# Substitutions in a minibinder against a bacterial ATP-binding protein

The starting design is a 65-residue helical minibinder that cannot be placed with confidence on its target, a bacterial ATP-binding protein. None of the binders described here has been made or assayed; all structures and binding effects are predictions.

Target sequence: MGKVFCSWSGGKDSTLALYYGLKKFTTIDYLFTMLSEDKIHSRAHGLPKHILEQQAKSLGLPLITKSSSWENYEKNFLKFLEEYAYSGIGIFGDIDLQAHLDWVKNVCSKKNVKVFEPLWQRKRKDIVKEFLLLGFKAKIISIKKELKNFLGRDLSLDLIEEFEKMGIDVCGENGEYHTFVYDGPIFKFPIKFKVKSTIEKSGKFILEIV

Starting binder: NVVLPEEEYEAIGEAGYDLYRNSFEASAAFVAAKFRERGVDVESEAIKKKIKLLFFQFLLMPLEN

Backbone model:
């Protein structure tokens, strides 16, 4: 029987996808994260590897990492699939971005990997509300510059309503914000972390956590 | 043939991605037009590859793998 993995960003979408994966499958064998070329930070969220490792420990799941430039990303993802998940199942947290779903399905099919997308085409507001009502705790660690007053705040139902009134995507799927999940159901203990600094980069404010 | 700073390539790439998230072809056409306006040789293989990499970068960045 092929292995089951969950693509892991450390954020709310991959966490909720994992939650459904744990209900769907008897065993999830790995979390997988593609790190940047520095081998220390995730490609997408910029979380330090040691924070991702603490999340994996609290979830009770092994973390597998590979490092890649953007140019070699697909090649290295295929290597991961061949080595760890050939003819298996991949869990992903895609919601409604068709180009990403198409890429995931195409690449996974090359190694006979079936794709499980439990969040696909669910309403964005329903996703974030369920995430919060289940008891997950998440902190905004990246946000567009014009929204900087929300950096470092925990997601809450009140915050989501405020975003909606401002015409901001409540899930941050247009790049408005990114989250770090540090506690909730399926976590055996909360993730301990420190805020080191705030970084401004490319029109965004980023909370550096260690 | 003009070479832009990397942050300017990235800003234009992000704008194309934000407008045309579900179509590489539409995003690439937008980005190529903006590069051409800036004097970049959009017919070179290096720039065509850059446009593809920019779309891929933003496609995967906020939604993880």

Each trial alters the binder and is compared with the baseline, the best design up to that point.

## 1. F56D

Introducing F56D gives a decline in predicted binding. The substitution replaces an aromatic ring in the binder's third helix with a short, charged side chain. Neither version has a reliable pose, so lost hydrophobic surface is only a possible explanation. Phe56 stays.

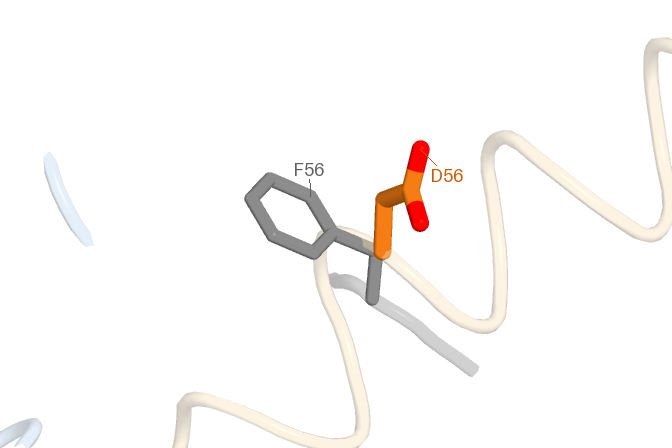
F56D, with the old binder laid onto the new pose, the old side chain in gray and the new in orange; target residues, blue in other close-ups, are too distant to be drawn. Only one of the repeated predictions is pictured each time, with dashes for its possible hydrogen bonds; the description keeps to bonds found in a majority of the models.

## 2. L59K

Computationally, the binder carrying L59K binds less well than the baseline. Lysine puts a positive charge at a nonpolar position in helix 3, which may be unwelcome, but the placement remains too uncertain to identify a contact responsible. Leu59 stays.

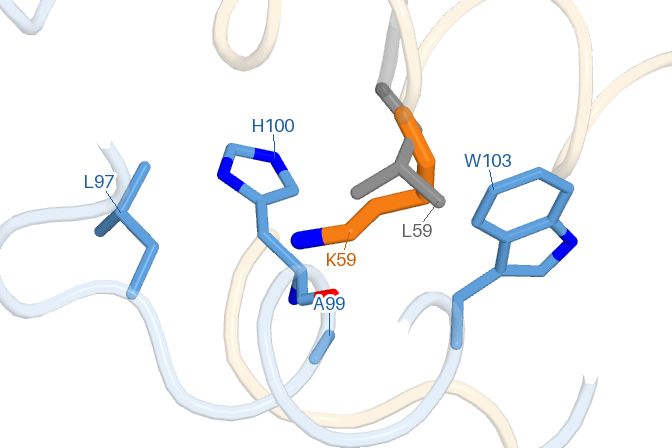
L59K with target residues Leu97, Ala99, His100 and Trp103.

## 3. L59F

L59F seems not to matter for predicted binding, and the baseline is unchanged. There is still no dependable pose to interpret. Because phenylalanine is tolerated where lysine is not, hydrophobic character may count for more than exact shape at this position.

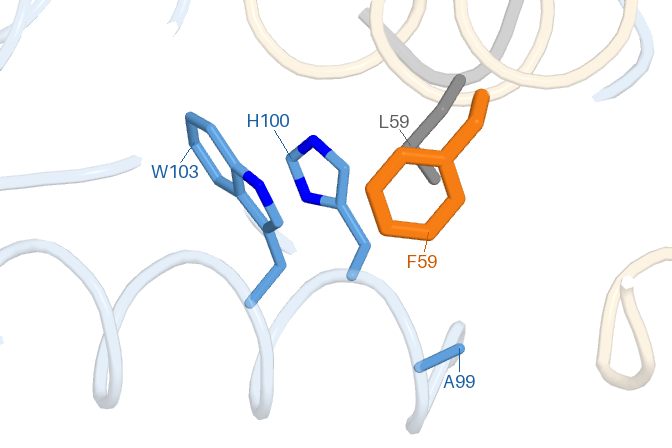
L59F with target residues Ala99, His100 and Trp103.

## 4. N22E

With N22E, modelled binding comes out about equal to the baseline. Exchanging a neutral amide for a longer, acidic side chain in this binder loop leaves the pose unresolved. The substitution is not carried forward.

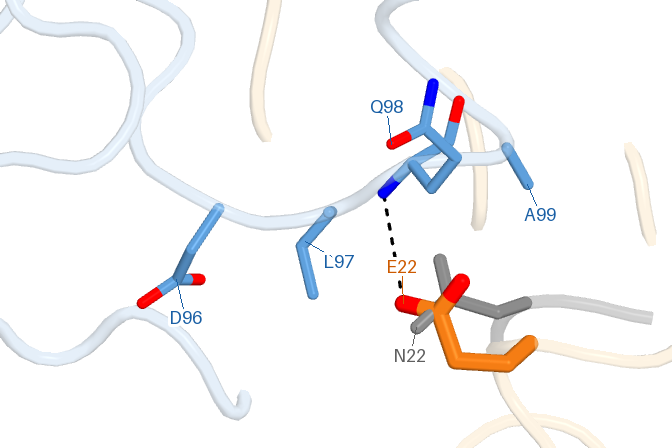
N22E with target residues Asp96, Leu97, Gln98 and Ala99.

## 5. N22E + L53I

Introducing N22E + L53I gives no appreciable shift in predicted binding. The loop substitution is now paired with an isomer of leucine in helix 3. Since N22E alone is neutral, L53I appears to have little effect either, at least in a binder without a settled pose. Neither is kept.

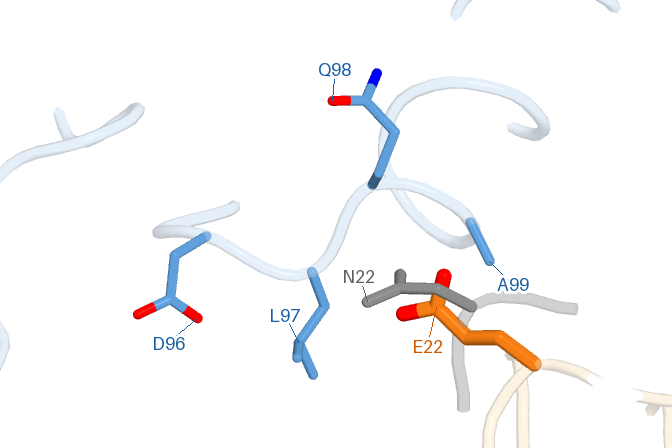
The N22E substitution of this pair, with target residues Asp96, Leu97, Gln98 and Ala99.

## 6. Q57F + L59G

Computationally, the binder carrying Q57F + L59G compares unfavorably with the baseline, and the pair is dropped. Glycine removes a hydrophobic side chain and tends to destabilize helices, while phenylalanine adds bulk in place of a polar group. Either could be responsible, and no reliable contacts are available to separate them.

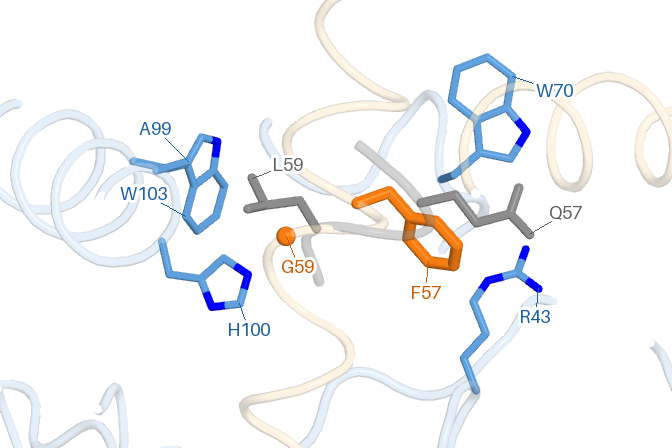
Q57F + L59G with target residues Arg43, Trp70, Ala99, His100 and Trp103.

## 7. L60I

L60I seems to help predicted binding, and this variant becomes the baseline. The binder, uncertainly placed with Leu60, now adopts a defined pose in which Ile60 of helix 3 rests against the target's Trp70, Tyr73 and Trp103.

These aromatic residues offer a broad surface suited to a nonpolar side chain. Leucine and isoleucine are equal in size, so the gain plausibly comes from shape: isoleucine branches closer to the backbone and may fit the rings better.

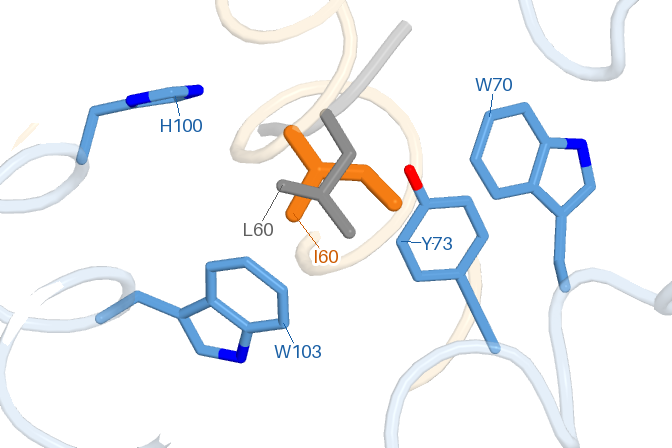
L60I with target residues Trp70, Tyr73, His100 and Trp103.

## 8. F56Y

With F56Y, computed binding comes out weaker than for the baseline. The binder's Phe56 lies against the target's Tyr73 and Trp103, whereas the Tyr56 variant loses the defined pose. The added hydroxyl may be hard to accommodate against these rings. Together with F56D, this suggests that the position disfavors polar groups, and Phe56 is retained.

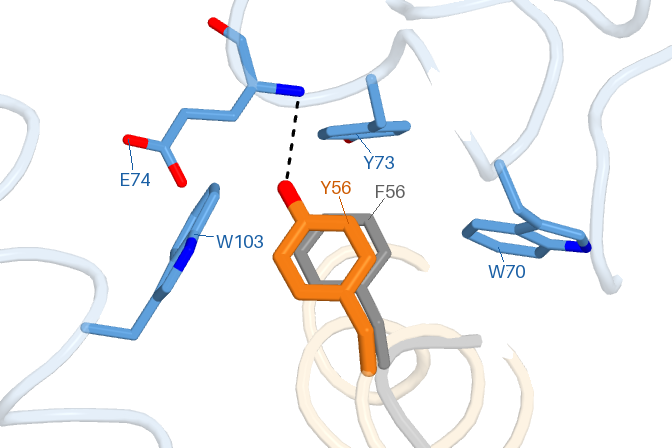
F56Y with target residues Trp70, Tyr73, Glu74 and Trp103.

## 9. R21P + L63M

Introducing R21P + L63M gives an improvement in predicted binding, and both loop substitutions enter the baseline. The binder's Arg21 contacts the target's Asn174 and hydrogen-bonds to its backbone; Pro21 only grazes target Ala99. Met63 preserves the contacts of Leu63 with target His100 and Trp103 and also reaches Phe77 and Phe92.

Elsewhere, binder Glu64 gains packing against target Arg43 and a hydrogen bond to its backbone. Binder Glu14 loses its salt bridge to target Lys204, and binder Leu59 leaves target His100. Flexible methionine may reach further among the aromatic residues, and proline may stiffen its loop, but neither effect is isolated.

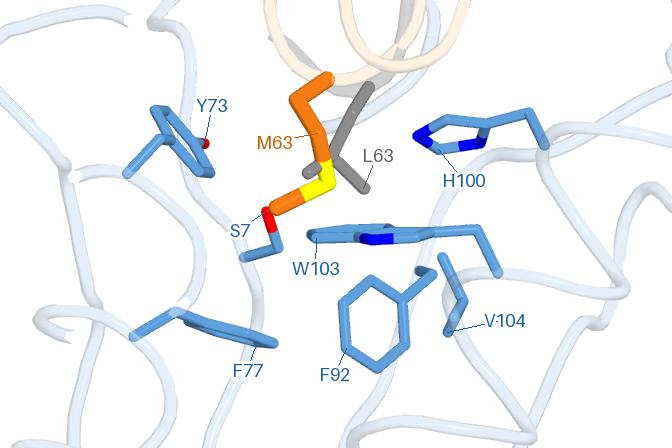
L63M with target residues including Phe77, Phe92, His100 and Trp103.

## 10. P62N

Computationally, the binder carrying P62N binds far better than the baseline and replaces it. Pro62, at the end of helix 3, sits against the target's Leu97 and His100. Asn62 makes only glancing contact with target His100, Glu173, Asn174 and Gly175, which does not explain so large a gain.

The pose shifts, however. Binder Tyr17 now hydrogen-bonds to target His100, binder Asp18 forms a salt bridge with target Lys144, and binder Asn22 hydrogen-bonds to the backbone of target Gln98. In exchange, Leu59 loses contact with target Trp103, and Met63 with target Phe77 and Phe92. Removing proline's backbone constraint may let the binder settle where helix 1 and the following loop engage more fully.

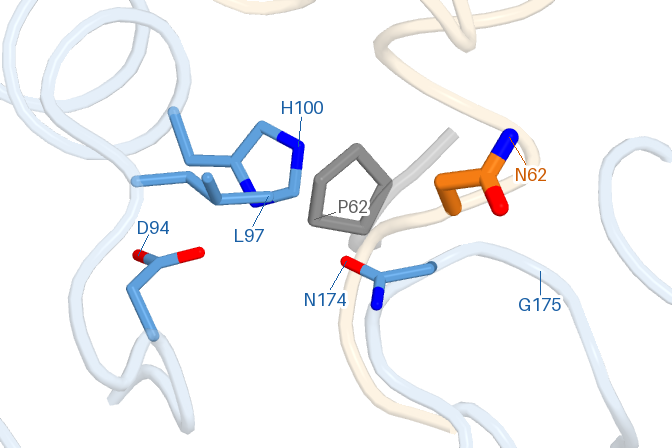
P62N with target residues Asp94, Leu97, His100, Asn174 and Gly175.

## 11. E7Q + L53F

E7Q + L53F seems to hurt predicted binding severely, and the pair is rejected. Position 7 in helix 1 has no persistent target contact with either side chain. The binder's Leu53 touches both Trp70 and Glu71 of the target, while Phe53 keeps only Glu71. Lost tryptophan packing is a plausible cause, although an effect of removing the charge at position 7 cannot be excluded.

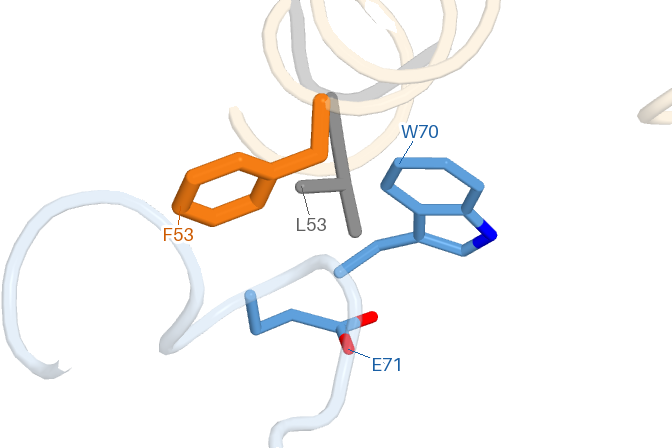
L53F with target residues Trp70 and Glu71.

## 12. N65T

With N65T, predicted binding comes out about level with the baseline, so Asn65 stays. This terminal binder residue uses its backbone to hydrogen-bond with the target's Lys12, Asp13 and Thr179, and its side chain to bond with His178 and the Gly172 backbone.

Thr65 keeps backbone bonds to target Asp13 and Thr179, rests against His178, and forms side-chain bonds to Lys12, Asp13 and Glu173. One small polar residue apparently compensates for the other through a rearranged network.

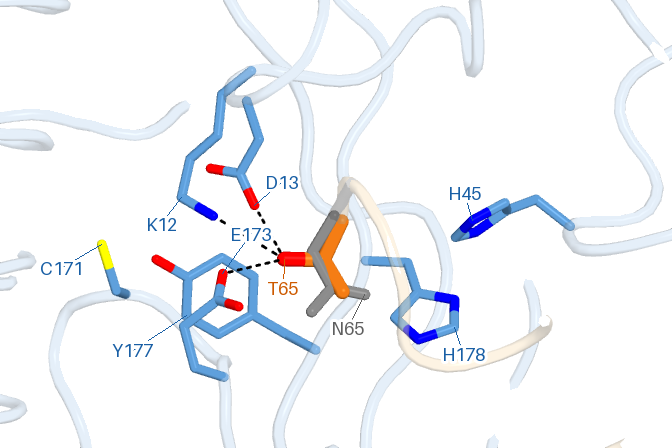
N65T with target residues including Lys12, Asp13, Glu173 and His178.

## 13. Q57Y

Introducing Q57Y gives a large decline in predicted binding, and Gln57 is retained. Both side chains lie against the target's Trp70. Binder Phe56 also gains contact with that tryptophan, while binder Glu64 loses its hydrogen bond to target Ser14. The bulkier ring may disturb the seating of the binder's C-terminal tail, although these modest changes do not fully explain the size of the loss.

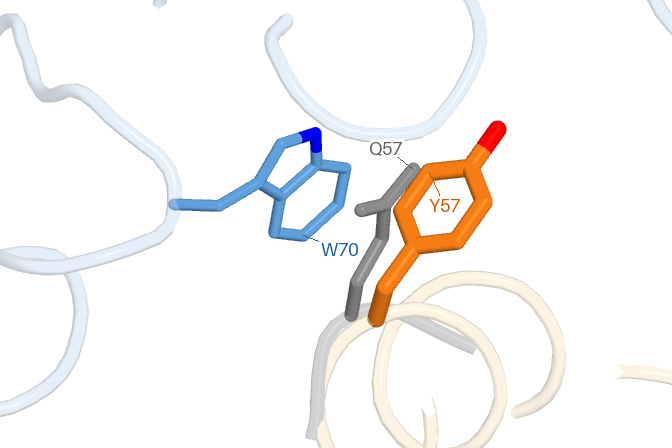
Q57Y with target residue Trp70.

## 14. E64R

Computationally, the binder carrying E64R binds less well than the baseline, which stands. The binder's Glu64 fits against the target's Ser7 and Gly93 and hydrogen-bonds to Ser7, Ser14 and the Gly93 backbone. Arg64 keeps the Ser7 bond and a main-chain bond to target Ser9, but exchanges Ser14 and Gly93 for target Tyr73, His45 and Ala44.

Backbone hydrogen bonds of the neighboring binder residues Met63 and Asn65 are also lost or rearranged, and new packing by Leu59 and Met63 evidently does not compensate. A site lined with serine hydroxyls probably suits a compact carboxylate better than a long, positive side chain.

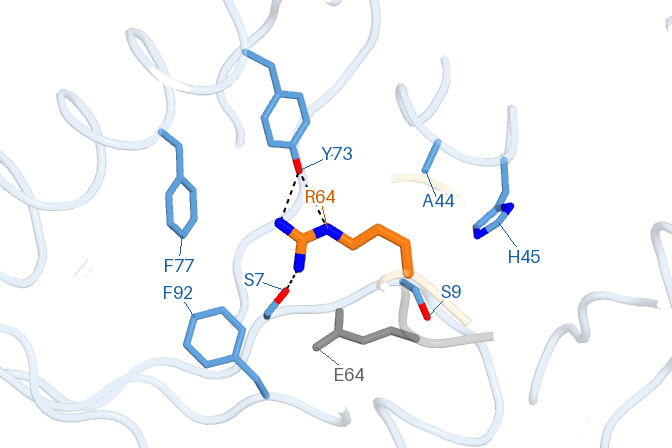
E64R with target residues including Ser7, Ser9, Ala44, His45 and Tyr73.

## 15. Q57W

Q57W seems to hurt predicted binding greatly and is not kept. Like glutamine, tryptophan contacts the target's Trp70, but the backbone of binder Met61 loses its hydrogen bond to target His45. As with Q57Y, a large ring coincides with a lost bond further along the chain, suggesting that bulk here displaces the binder's C-terminal end.

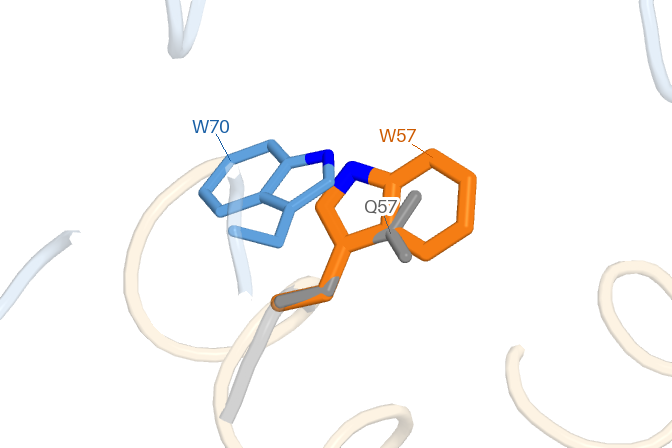
Q57W with target residue Trp70.

## The best design and what the predictions favor

The highest-ranked design is that of trial 10, carrying R21P + L60I + P62N + L63M. It has a confidently modelled interface and is predicted to bind far better than the starting design.

Final binder: NVVLPEEEYEAIGEAGYDLYPNSFEASAAFVAAKFRERGVDVESEAIKKKIKLLFFQFLIMNMEN

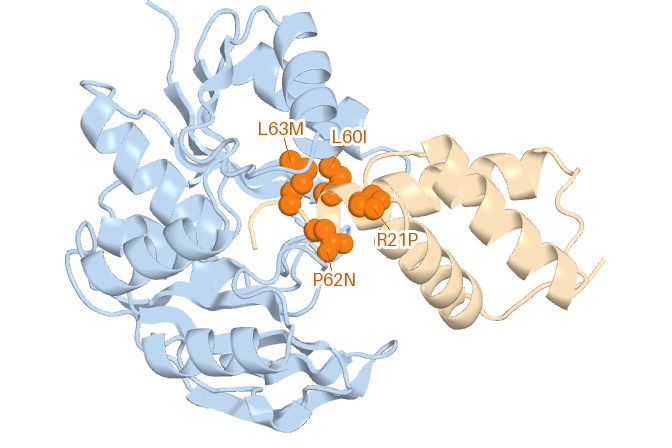
The final complex, with the target in pale blue, the binder in pale orange and side chains that differ from the start as orange spheres.

The predictions favor a hydrophobic face on helix 3 against the target's Trp70, Tyr73 and Trp103. The binder's Ile60 and Phe56 form its center, flanked by Leu53, Gln57 and Met61, while a nonpolar residue at position 59 covers target Ala99 and His100.

Polar contacts extend this core. On helix 1, acidic Glu14 and Asp18 pair with target Lys204 and Lys144, and Tyr17 bonds to target His100. Binder Asn22 bonds to the target backbone at Gln98 and Ala99. Toward the binder's C terminus, the predictions favor asparagine over proline at 62 and glutamate at 64, and accept either asparagine or threonine at 65. Pro21 and Met63 are supported only as a pair.

The predictions disfavor aspartate or tyrosine at 56, large aromatic rings at 57, lysine at 59, leucine at 60 and arginine at 64. Phenylalanine at 53 and glycine at 59 are also suspect, although each appears only alongside another substitution.